Target, a plant invertase/pectin methylesterase inhibitor from Trifolieae (possibly one domain of it): MVSDILQNATNTLNYIQVLVSQTKDLQLQRKLSICAETYIPLVKTVLPQAIDSINQKKYGLAAYSMVYIGKEIDSCNKQFSSSPLGDRTSFLHKLLDIAAAILKQLISG

Starting antibody Fv, with heavy and light chains each numbered sequentially: VH: QVQLKESGPGLVAPSQSLSITCTVSGFDIAIAWINWVRQPPEKGLEWLGMILILDGVEYNSALKSRLSITKDNSKSQVFLKMNSLQTDDTARYYCAMVIRTRNGEYWGQGTLVTVSA VL: NIMMTQSPSSLAVSAGEKVTMSCKSSQSLLDSDNENTYLAWYQQKPGQSPKLLIYWASTRASGVPDRFTGSGSGTDFTLTINSVQTEDLAVYYCHQYLLGHTFGGGTKLEIK

In silico complex, binder last:
């Protein structure tokens, strides 16, 4: 589950890189760069640490990370009235919601 | 702690090129926004350009044809090149780094560049 | 390009007095998509590099005293120093970062 989230966040970051390279619209380029600033730490640090937390059975820390990641993704989306990332963000949010629910159940078990 | 330091030639002849290096310590420039700003003696600030995350670059439209901004993430350095210098390009040249929270906006001390025959 | 006009070009006040200075842009600095206003204020003390005071028109940067207040919207912006201190001697620049980057001409503040 969280490995799928990391893969989807990585794919989204790669797509942001493609869009930045393709656009001549400076405002769009700036907004996509804000999104890259959001996604790079998520892919390189936050999600790998969440996976490590799960491996150590620290399910509360991992659940918190899922909520944190959702807020960071929202800050990228707020740059646009109609996101150029399409359904990638809503799909990633669904994965985060599912992961958070599962992790919360594991805390009580 | 974050520090920026500009290193440039000091004196340059007209029609020649300017190269300035901004060396950044204490932060990974791959995830930072680096601006170049200049200030002629006893005058105001003029933005020259900005290098974005993912290697996007934005230039002051009035100067774009003479400017090039690049970086080397592994050396933690950002480079400004300006061609076809004139005497009115005499200024103190600054690099400034913006970090996501704006709590981390950092400026170098600037380097004086004098364009004189 | 977006033009930025600051007024007055200079002023002098006594310590403890309230100071206001104006910045006007040639077009709105509001991004209707994200609802942010792309206006910043900088302070430059003699012999020093510029220092960010205010961003998003009214948000104080970390470590900036609360006597500094940014206000305004659209095209009209104000920096207010509620009770001027002697260390506030500086030139103050407004700065738009919506389309390119443009600094205003500056307002020089002197303390009598």
């Amino acid at each position: 589950m969280v490995s799928d989230i990391l893969q989807n966040a990585t794919n989204t970051l790669n797509y942001i890189q493609v869009l930045v390279s393709q656009t001549k619209d400076l405002q769009l380029q700036r907004k996509l760069s804000i999104c890259a600033e959001t996604y790079i730490p998520l892919v390189k640090t936050v999600l790998p640490q969440a996976i490590d937390s799960i491996n150590q059975k620290k399910y509360g820390l991992a659940a918190y990370s899922m909520v944190y990641i959702g807020k960071e993704i929202d800050s990228c989306n707020k740059q646009f009235s109609s996101s150029p990332l399409g359904d990638r963000t809503s799909f990633l949010h669904k994965l985060l919601d599912i992961a958070a629910a599962i992790l919360k159940q594991l805390i009580s078990g | 702690q974050v520090q920026l330091k500009e290193s440039g030639p000091g004196l340059v002849a007209p029609s020649q090129s300017l190269s300035i290096t901004c060396t950044v310590s204490g932060f990974d420039i791959a995830i930072a926004w680096i601006n170049w700003v200049r200030q002629p003696p006893e005058k105001g600030l003029e933005w020259l350009g900005m290098i974005l995350i993912l290697d996007g670059v934005e230039y002051n439209s009035a100067l774009k044809s003479r400017l090039s901004i690049t970086k080397d993430n592994s050396k933690s350095q950002v480079f400004l090149k300006m061609n076809s210098l004139q005497t009115d390009d005499t200024a103190r040249y600054y690099c400034a780094m913006v970090i996501r929270t704006r709590n981390g906006e950092y400026w170098g001390q600037g380097t004086l560049v004098t364009v004189s025959a | 390009n977006i033009m930025m006009t600051q007024s007055p070009s200079s002023l002098a006040v006594s310590a403890g007095e309230k100071v206001t200075m104006s910045c006007k842009s040639s077009q709105s600095l509001l991004d209707s998509d994200n609802e942010n206003t792309y206006l910043a204020w900088y302070q430059q003390k003699p012999g020093q590099s510029p220092k960010l005071l205010i961003y998003w028109a009214s948000t104080r940067a970390s470590g900036v005293p609360d006597r500094f207040t940014g206000s305004g919207s659209g095209t009209d912006f104000t920096l207010t120093i509620n009770s001027v201190q002697t260390e506030d001697l500086a030139v103050y620049y407004c700065h738009q970062y919506l389309l390119g980057h443009t600094f205003g001409g500056g307002t020089k503040l002197e303390i009598k």

The site is mostly helical. The heavy chain covers the target's V20, S33, A36, E37 and I40, while the light chain meets its Q27, K31 and Q79 to S81. Both chains reach target R30. Every structure and binding outcome here is computed, and none is measured. Each design modifies the running best, initially the starting antibody, and is compared with it.

## Design 1

Heavy R100M with light L99F is predicted to weaken binding, and the start remains the running best. In CDR-H3, R100 forms a salt bridge with target E72 and a backbone hydrogen bond with E37, while light L99 rests against target Q27. The variant has no reliable pose. Losing a positive charge beside two glutamates is a plausible cause, though the phenylalanine may contribute.

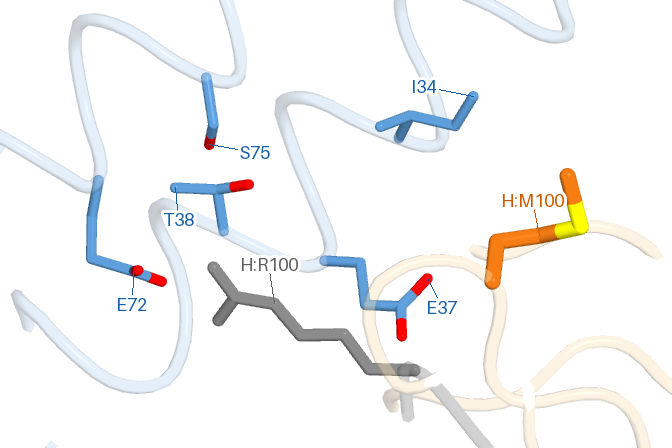
Heavy R100M near target E37 and E72, with the old side chain gray, the new one orange and target residues blue. Here and below, any dashes link polar atoms that lie close in one sampled model; only those that persist from model to model count as bonds in the text.

## Design 2

Heavy L52E alone brings a large predicted loss. The CDR-H2 leucine lies against target Q29 and S33, and with glutamate the model finds no convincing placement for the antibody. Burying a charge against these neutral side chains is probably costly.

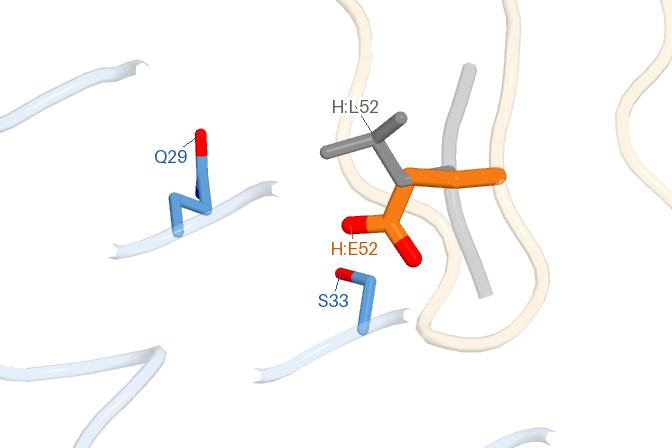
Heavy L52E beside target Q29 and S33.

## Design 3

Heavy A30E with light H101S is predicted to bind better and becomes the running best. The CDR-H1 alanine has no steady contact, whereas glutamate reaches target I40 and pairs with K44. The light serine gives up histidine's hydrogen bond to target R30. The new salt bridge is the likelier benefit, but neither change is tested alone.

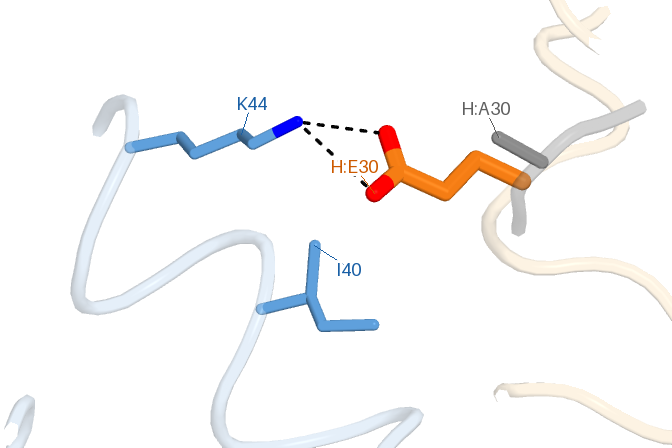
Heavy A30E with target I40 and K44.

## Design 4

Light N34W with light Y97F scores far below the running best. N34, in CDR-L1, hydrogen-bonds to target Q79, and Y97, in CDR-L3, binds target R30 through its backbone. No trustworthy pose emerges for the variant. Phenylalanine could keep a backbone bond, so suspicion falls more on the bulky tryptophan.

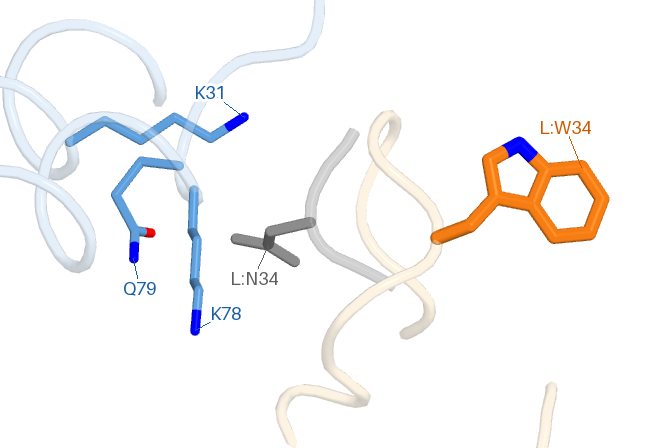
Light N34W, overlaid on the earlier design's pose, near target K31, K78 and Q79.

## Design 5

Heavy E30T with heavy L54W is a predicted loss. Threonine surrenders the contacts with target I40 and K44. Tryptophan covers the same target patch as leucine (I16, Q17, V20 and A36) and extends to L13, but neighboring heavy I53 loses its backbone hydrogen bond to target S33. The extra surface apparently fails to repay the lost polar interactions.

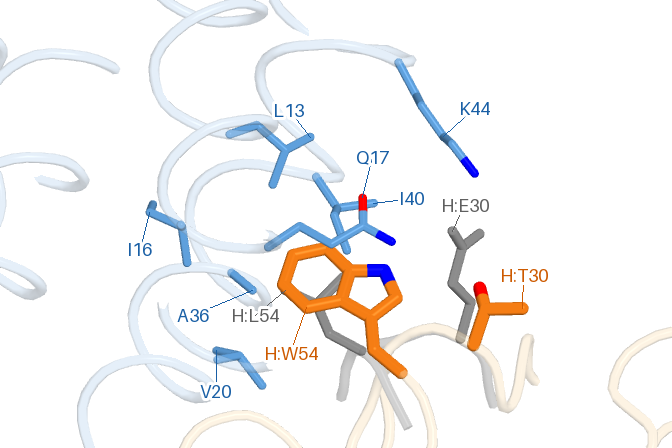
Heavy L54W and E30T with target L13, I16, V20, A36, I40 and K44.

## Design 6

Heavy I53T with light L98Y is predicted to strengthen binding, and both changes are kept. Threonine retains the backbone bond to target S33 and the contacts with A36 and E37, and now also nestles against S33. Light L98 by now only grazes the target, whereas tyrosine lies against Q27 and makes a backbone hydrogen bond there. Either closer fit could explain the gain.

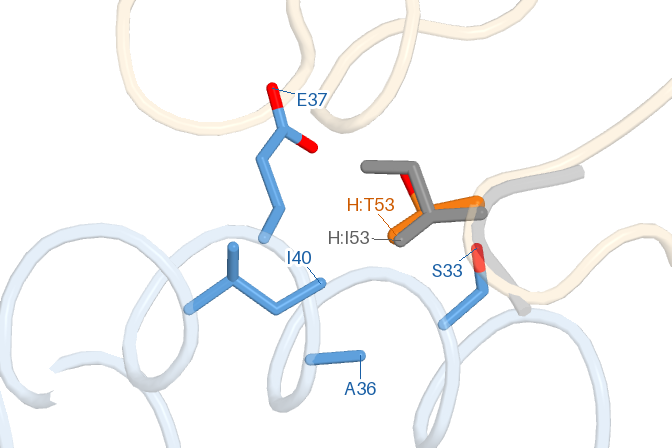
Heavy I53T among target S33, A36, E37 and I40.

## Design 7

Heavy L52Q scores above the running best and is carried forward. Leucine's packing against target Q29, R30 and S33 gives way to a hydrogen bond with Q29. Glutamine resembles the glutamate of design 2 in shape, which suggests that this position accepts polarity but resists negative charge.

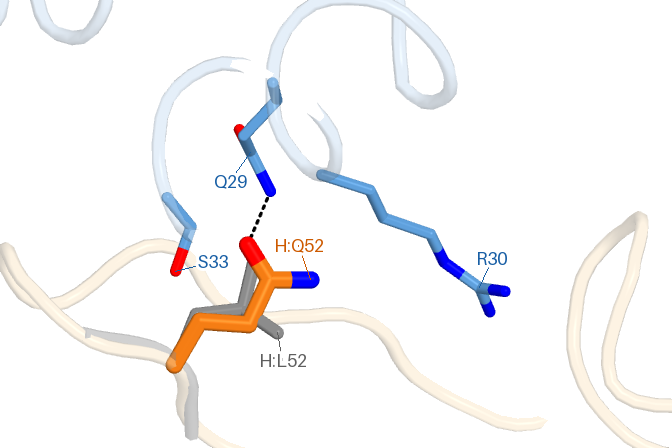
Heavy L52Q beside target Q29, R30 and S33.

## Design 8

Heavy W33L with heavy R100E is predicted to bind much worse. The tryptophan touches target R30, S33 and I34 and hydrogen-bonds to S33, while leucine makes no lasting contact. Glutamate at heavy 100 still touches target I34 but loses the backbone bond to E37. Repulsion from target E37 and E72 is a reasonable inference, although the two changes cannot be separated.

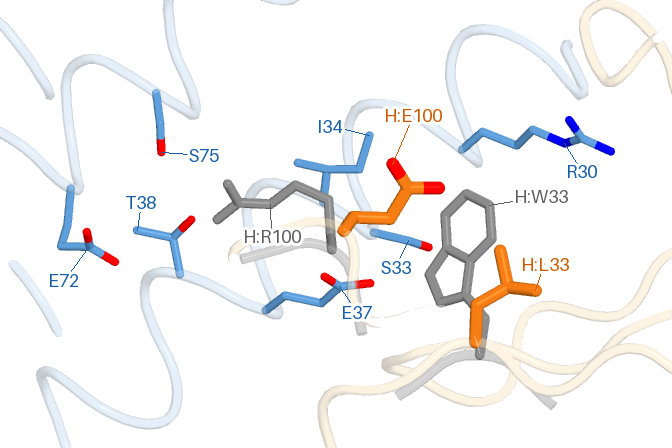
Heavy R100E and W33L with target R30, S33, I34, E37 and E72.

## Design 9

Light Y97F with light G100N is predicted to weaken binding. Both CDR-L3 positions keep their backbone hydrogen bonds to target R30, although heavy M50 loses touch with that arginine. The contacts offer little explanation; the loop may prefer glycine's flexibility or tyrosine's hydroxyl.

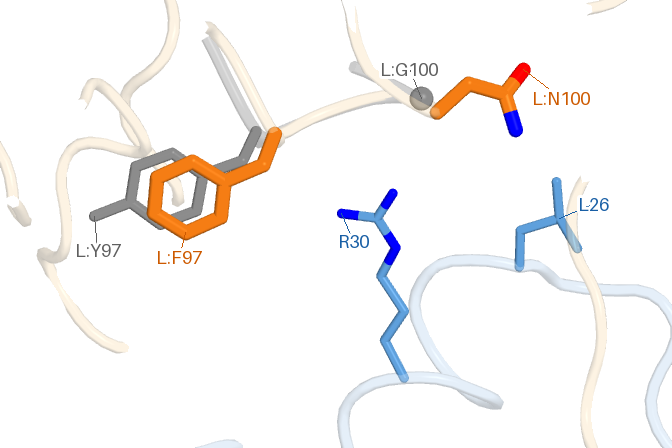
Light G100N and Y97F near target L26 and R30.

## Design 10

A large predicted loss follows heavy L54V with heavy R100A, and the pose becomes uncertain. Valine shortens the side chain that covers target I16, Q17, V20 and A36, while alanine removes the charge and reach of the arginine beside target I34 and E37. Either truncation could be responsible.

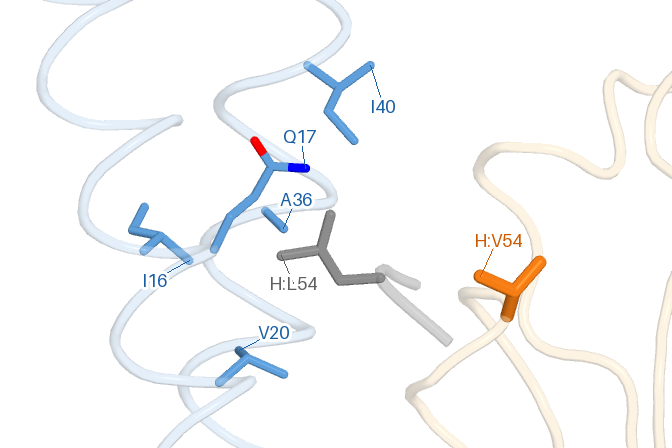
Heavy L54V, overlaid on the earlier design's pose, with target I16, Q17, V20 and A36.

## Design 11

Heavy M50L with light N34L scores far below the running best. Methionine leans on target R30, which the shorter leucine scarcely reaches. Light L34 touches target Q79 and F80 but cannot make asparagine's hydrogen bond to Q79, and nearby light D33 loses its salt bridge to target K31. Together with design 4, this hints that light 34 needs a small polar side chain.

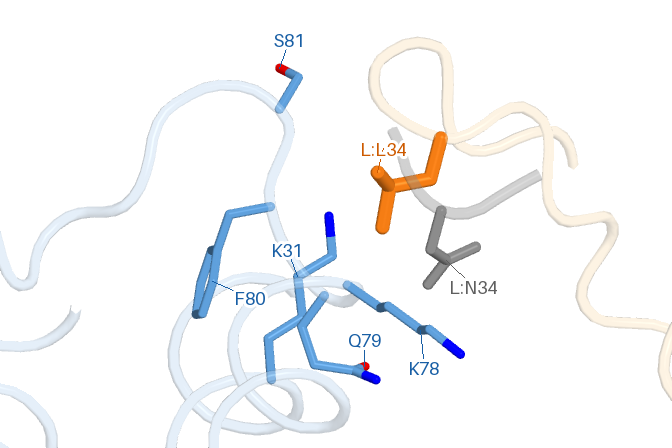
Light N34L near target K31, Q79, F80 and S81.

## Design 12

Heavy Q52N with heavy R100Q is predicted to weaken binding sharply. The shorter asparagine touches target S33 and loses the hydrogen bond to Q29. Glutamine at heavy 100 preserves the contact with target I34 and the backbone bond to E37, so any cost there probably comes from the missing charge.

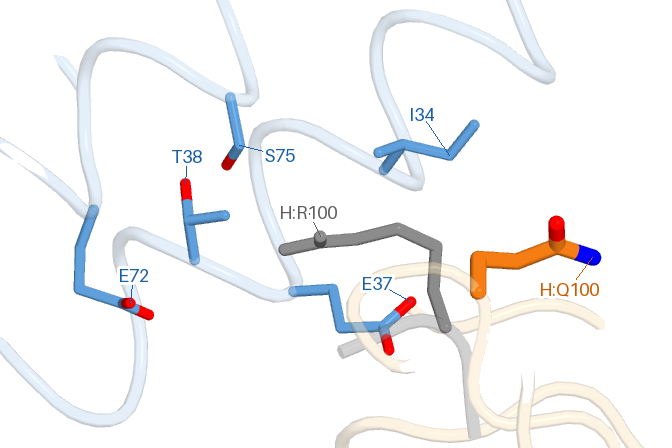
Heavy R100Q with target I34, E37 and E72.

## Design 13

Heavy I31T with light Y97W leaves predicted binding about level, and the running best stands. Threonine keeps isoleucine's contacts with target I40 and P41 but not E37. Tryptophan keeps the backbone bond to target R30. Both changes seem tolerated, unless their effects cancel.

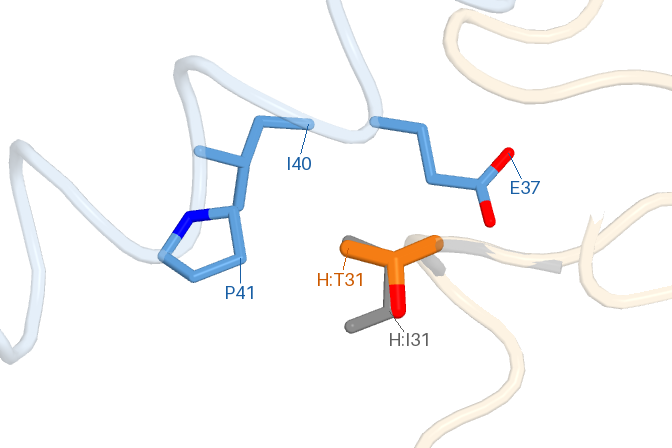
Heavy I31T against target E37, I40 and P41.

## Design 14

Heavy W33S with heavy G56P is a predicted gain, giving a new running best. Serine abandons tryptophan's contacts with target R30, S33 and I34 and only brushes E37. Proline settles against target V20 and Q29, where glycine offered almost nothing, and may stiffen CDR-H2.

The neighbors also rearrange. Heavy T53 gains a hydrogen bond to target E37, heavy R100 trades its backbone bond to E37 for a hydrogen bond to target S33, and heavy Q52 loses its bond to Q29. Removing the large ring may make room for this arrangement, but the credit could belong to either change.

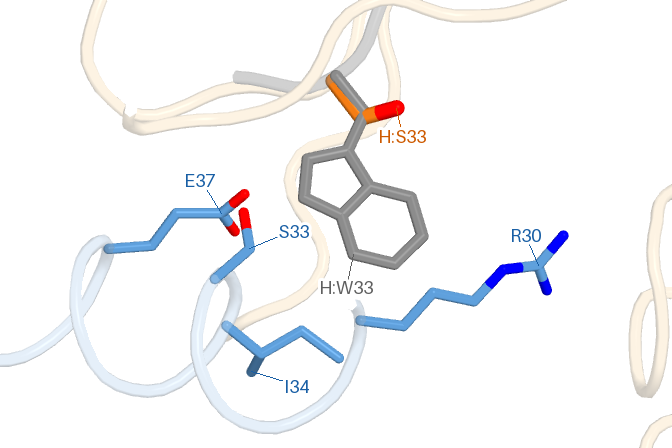
Heavy W33S near target R30, S33, I34 and E37.

## Design 15

Heavy I31H with heavy P56H is predicted to bind far worse. H31 touches the same target residues as isoleucine: E37, I40 and P41. H56 hydrogen-bonds to target Q29 but leaves V20, and heavy T53 loses its contact with target A36 and its hydrogen bond to E37. A disturbed CDR-H2 may outweigh the new bond.

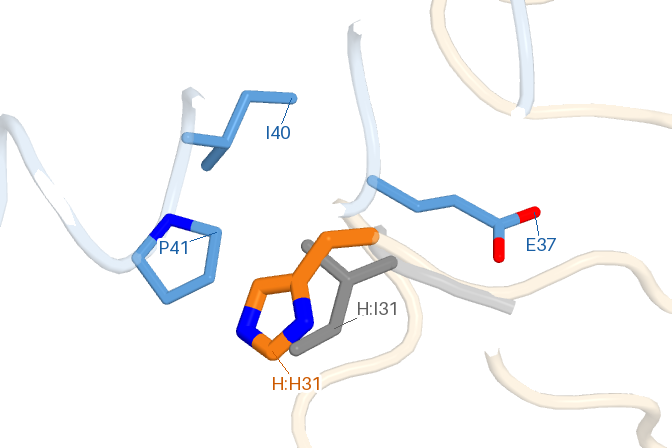
Heavy I31H against target E37, I40 and P41.

## Design 16

Heavy T53I with light L99I scores below the running best. Isoleucine at heavy 53 keeps the backbone bond to target S33 but has no hydroxyl for E37, and heavy R100 loses its hydrogen bond to S33 and its salt bridge to E37. Light 99 is marginal to the interface with either side chain, so the threonine's removal is the likelier cause.

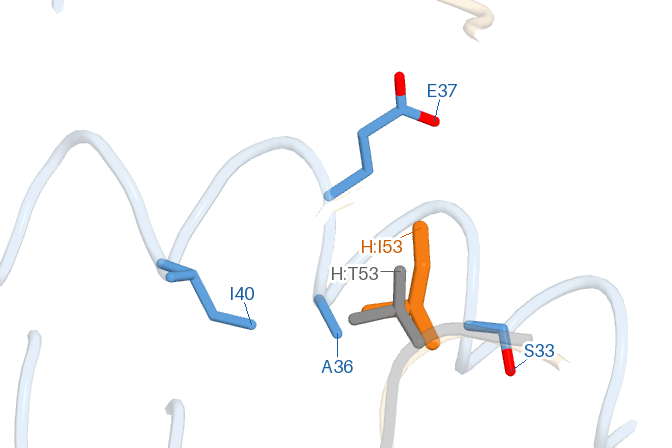
Heavy T53I among target S33, A36, E37 and I40.

## What the predictions favor

Design 14 is the best overall. It has a confidently modelled interface and is predicted to bind far better than the start, carrying heavy A30E, W33S, L52Q, I53T and G56P with light L98Y and H101S.

Its sequences: VH: QVQLKESGPGLVAPSQSLSITCTVSGFDIEIASINWVRQPPEKGLEWLGMIQTLDPVEYNSALKSRLSITKDNSKSQVFLKMNSLQTDDTARYYCAMVIRTRNGEYWGQGTLVTVSA VL: NIMMTQSPSSLAVSAGEKVTMSCKSSQSLLDSDNENTYLAWYQQKPGQSPKLLIYWASTRASGVPDRFTGSGSGTDFTLTINSVQTEDLAVYYCHQYYLGSTFGGGTKLEIK

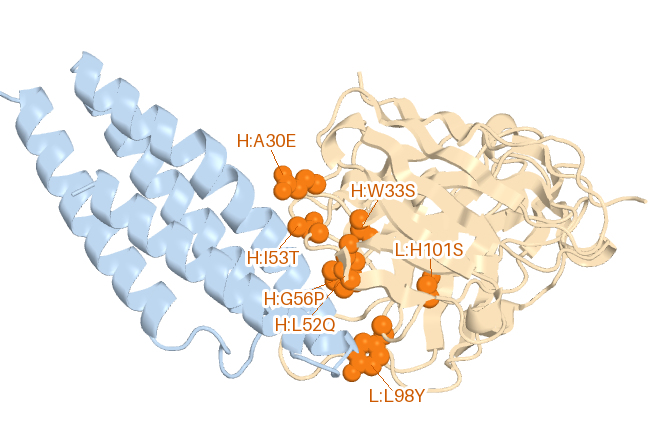
The whole final complex, with the target pale blue, the binder pale orange and side chains that differ from the start as orange spheres.

The predictions favor complementary charges across this site: heavy E30 for target K44, heavy E58 for R30, heavy R100 for E37, and light D31 and D33 for K31. Between them, the preferred side chains are neutral and polar, with glutamine at heavy 52 beside target S33, threonine at heavy 53 bonding to E37, and asparagine at light 34 against Q79.

Moderately sized nonpolar residues suit the target's hydrophobic patches: heavy L54 and P56 around V20, and heavy I31 on I40 and P41. Heavy M50 rests on target R30, while the backbone of light Y97, Y98 and G100 holds R30 and Q27.

The clearest thing to avoid is a negative charge at heavy 52. Replacing heavy R100, resizing heavy L54 and putting large hydrophobic residues at light 34 also accompany predicted losses, though always alongside a second change, so those cautions are less certain.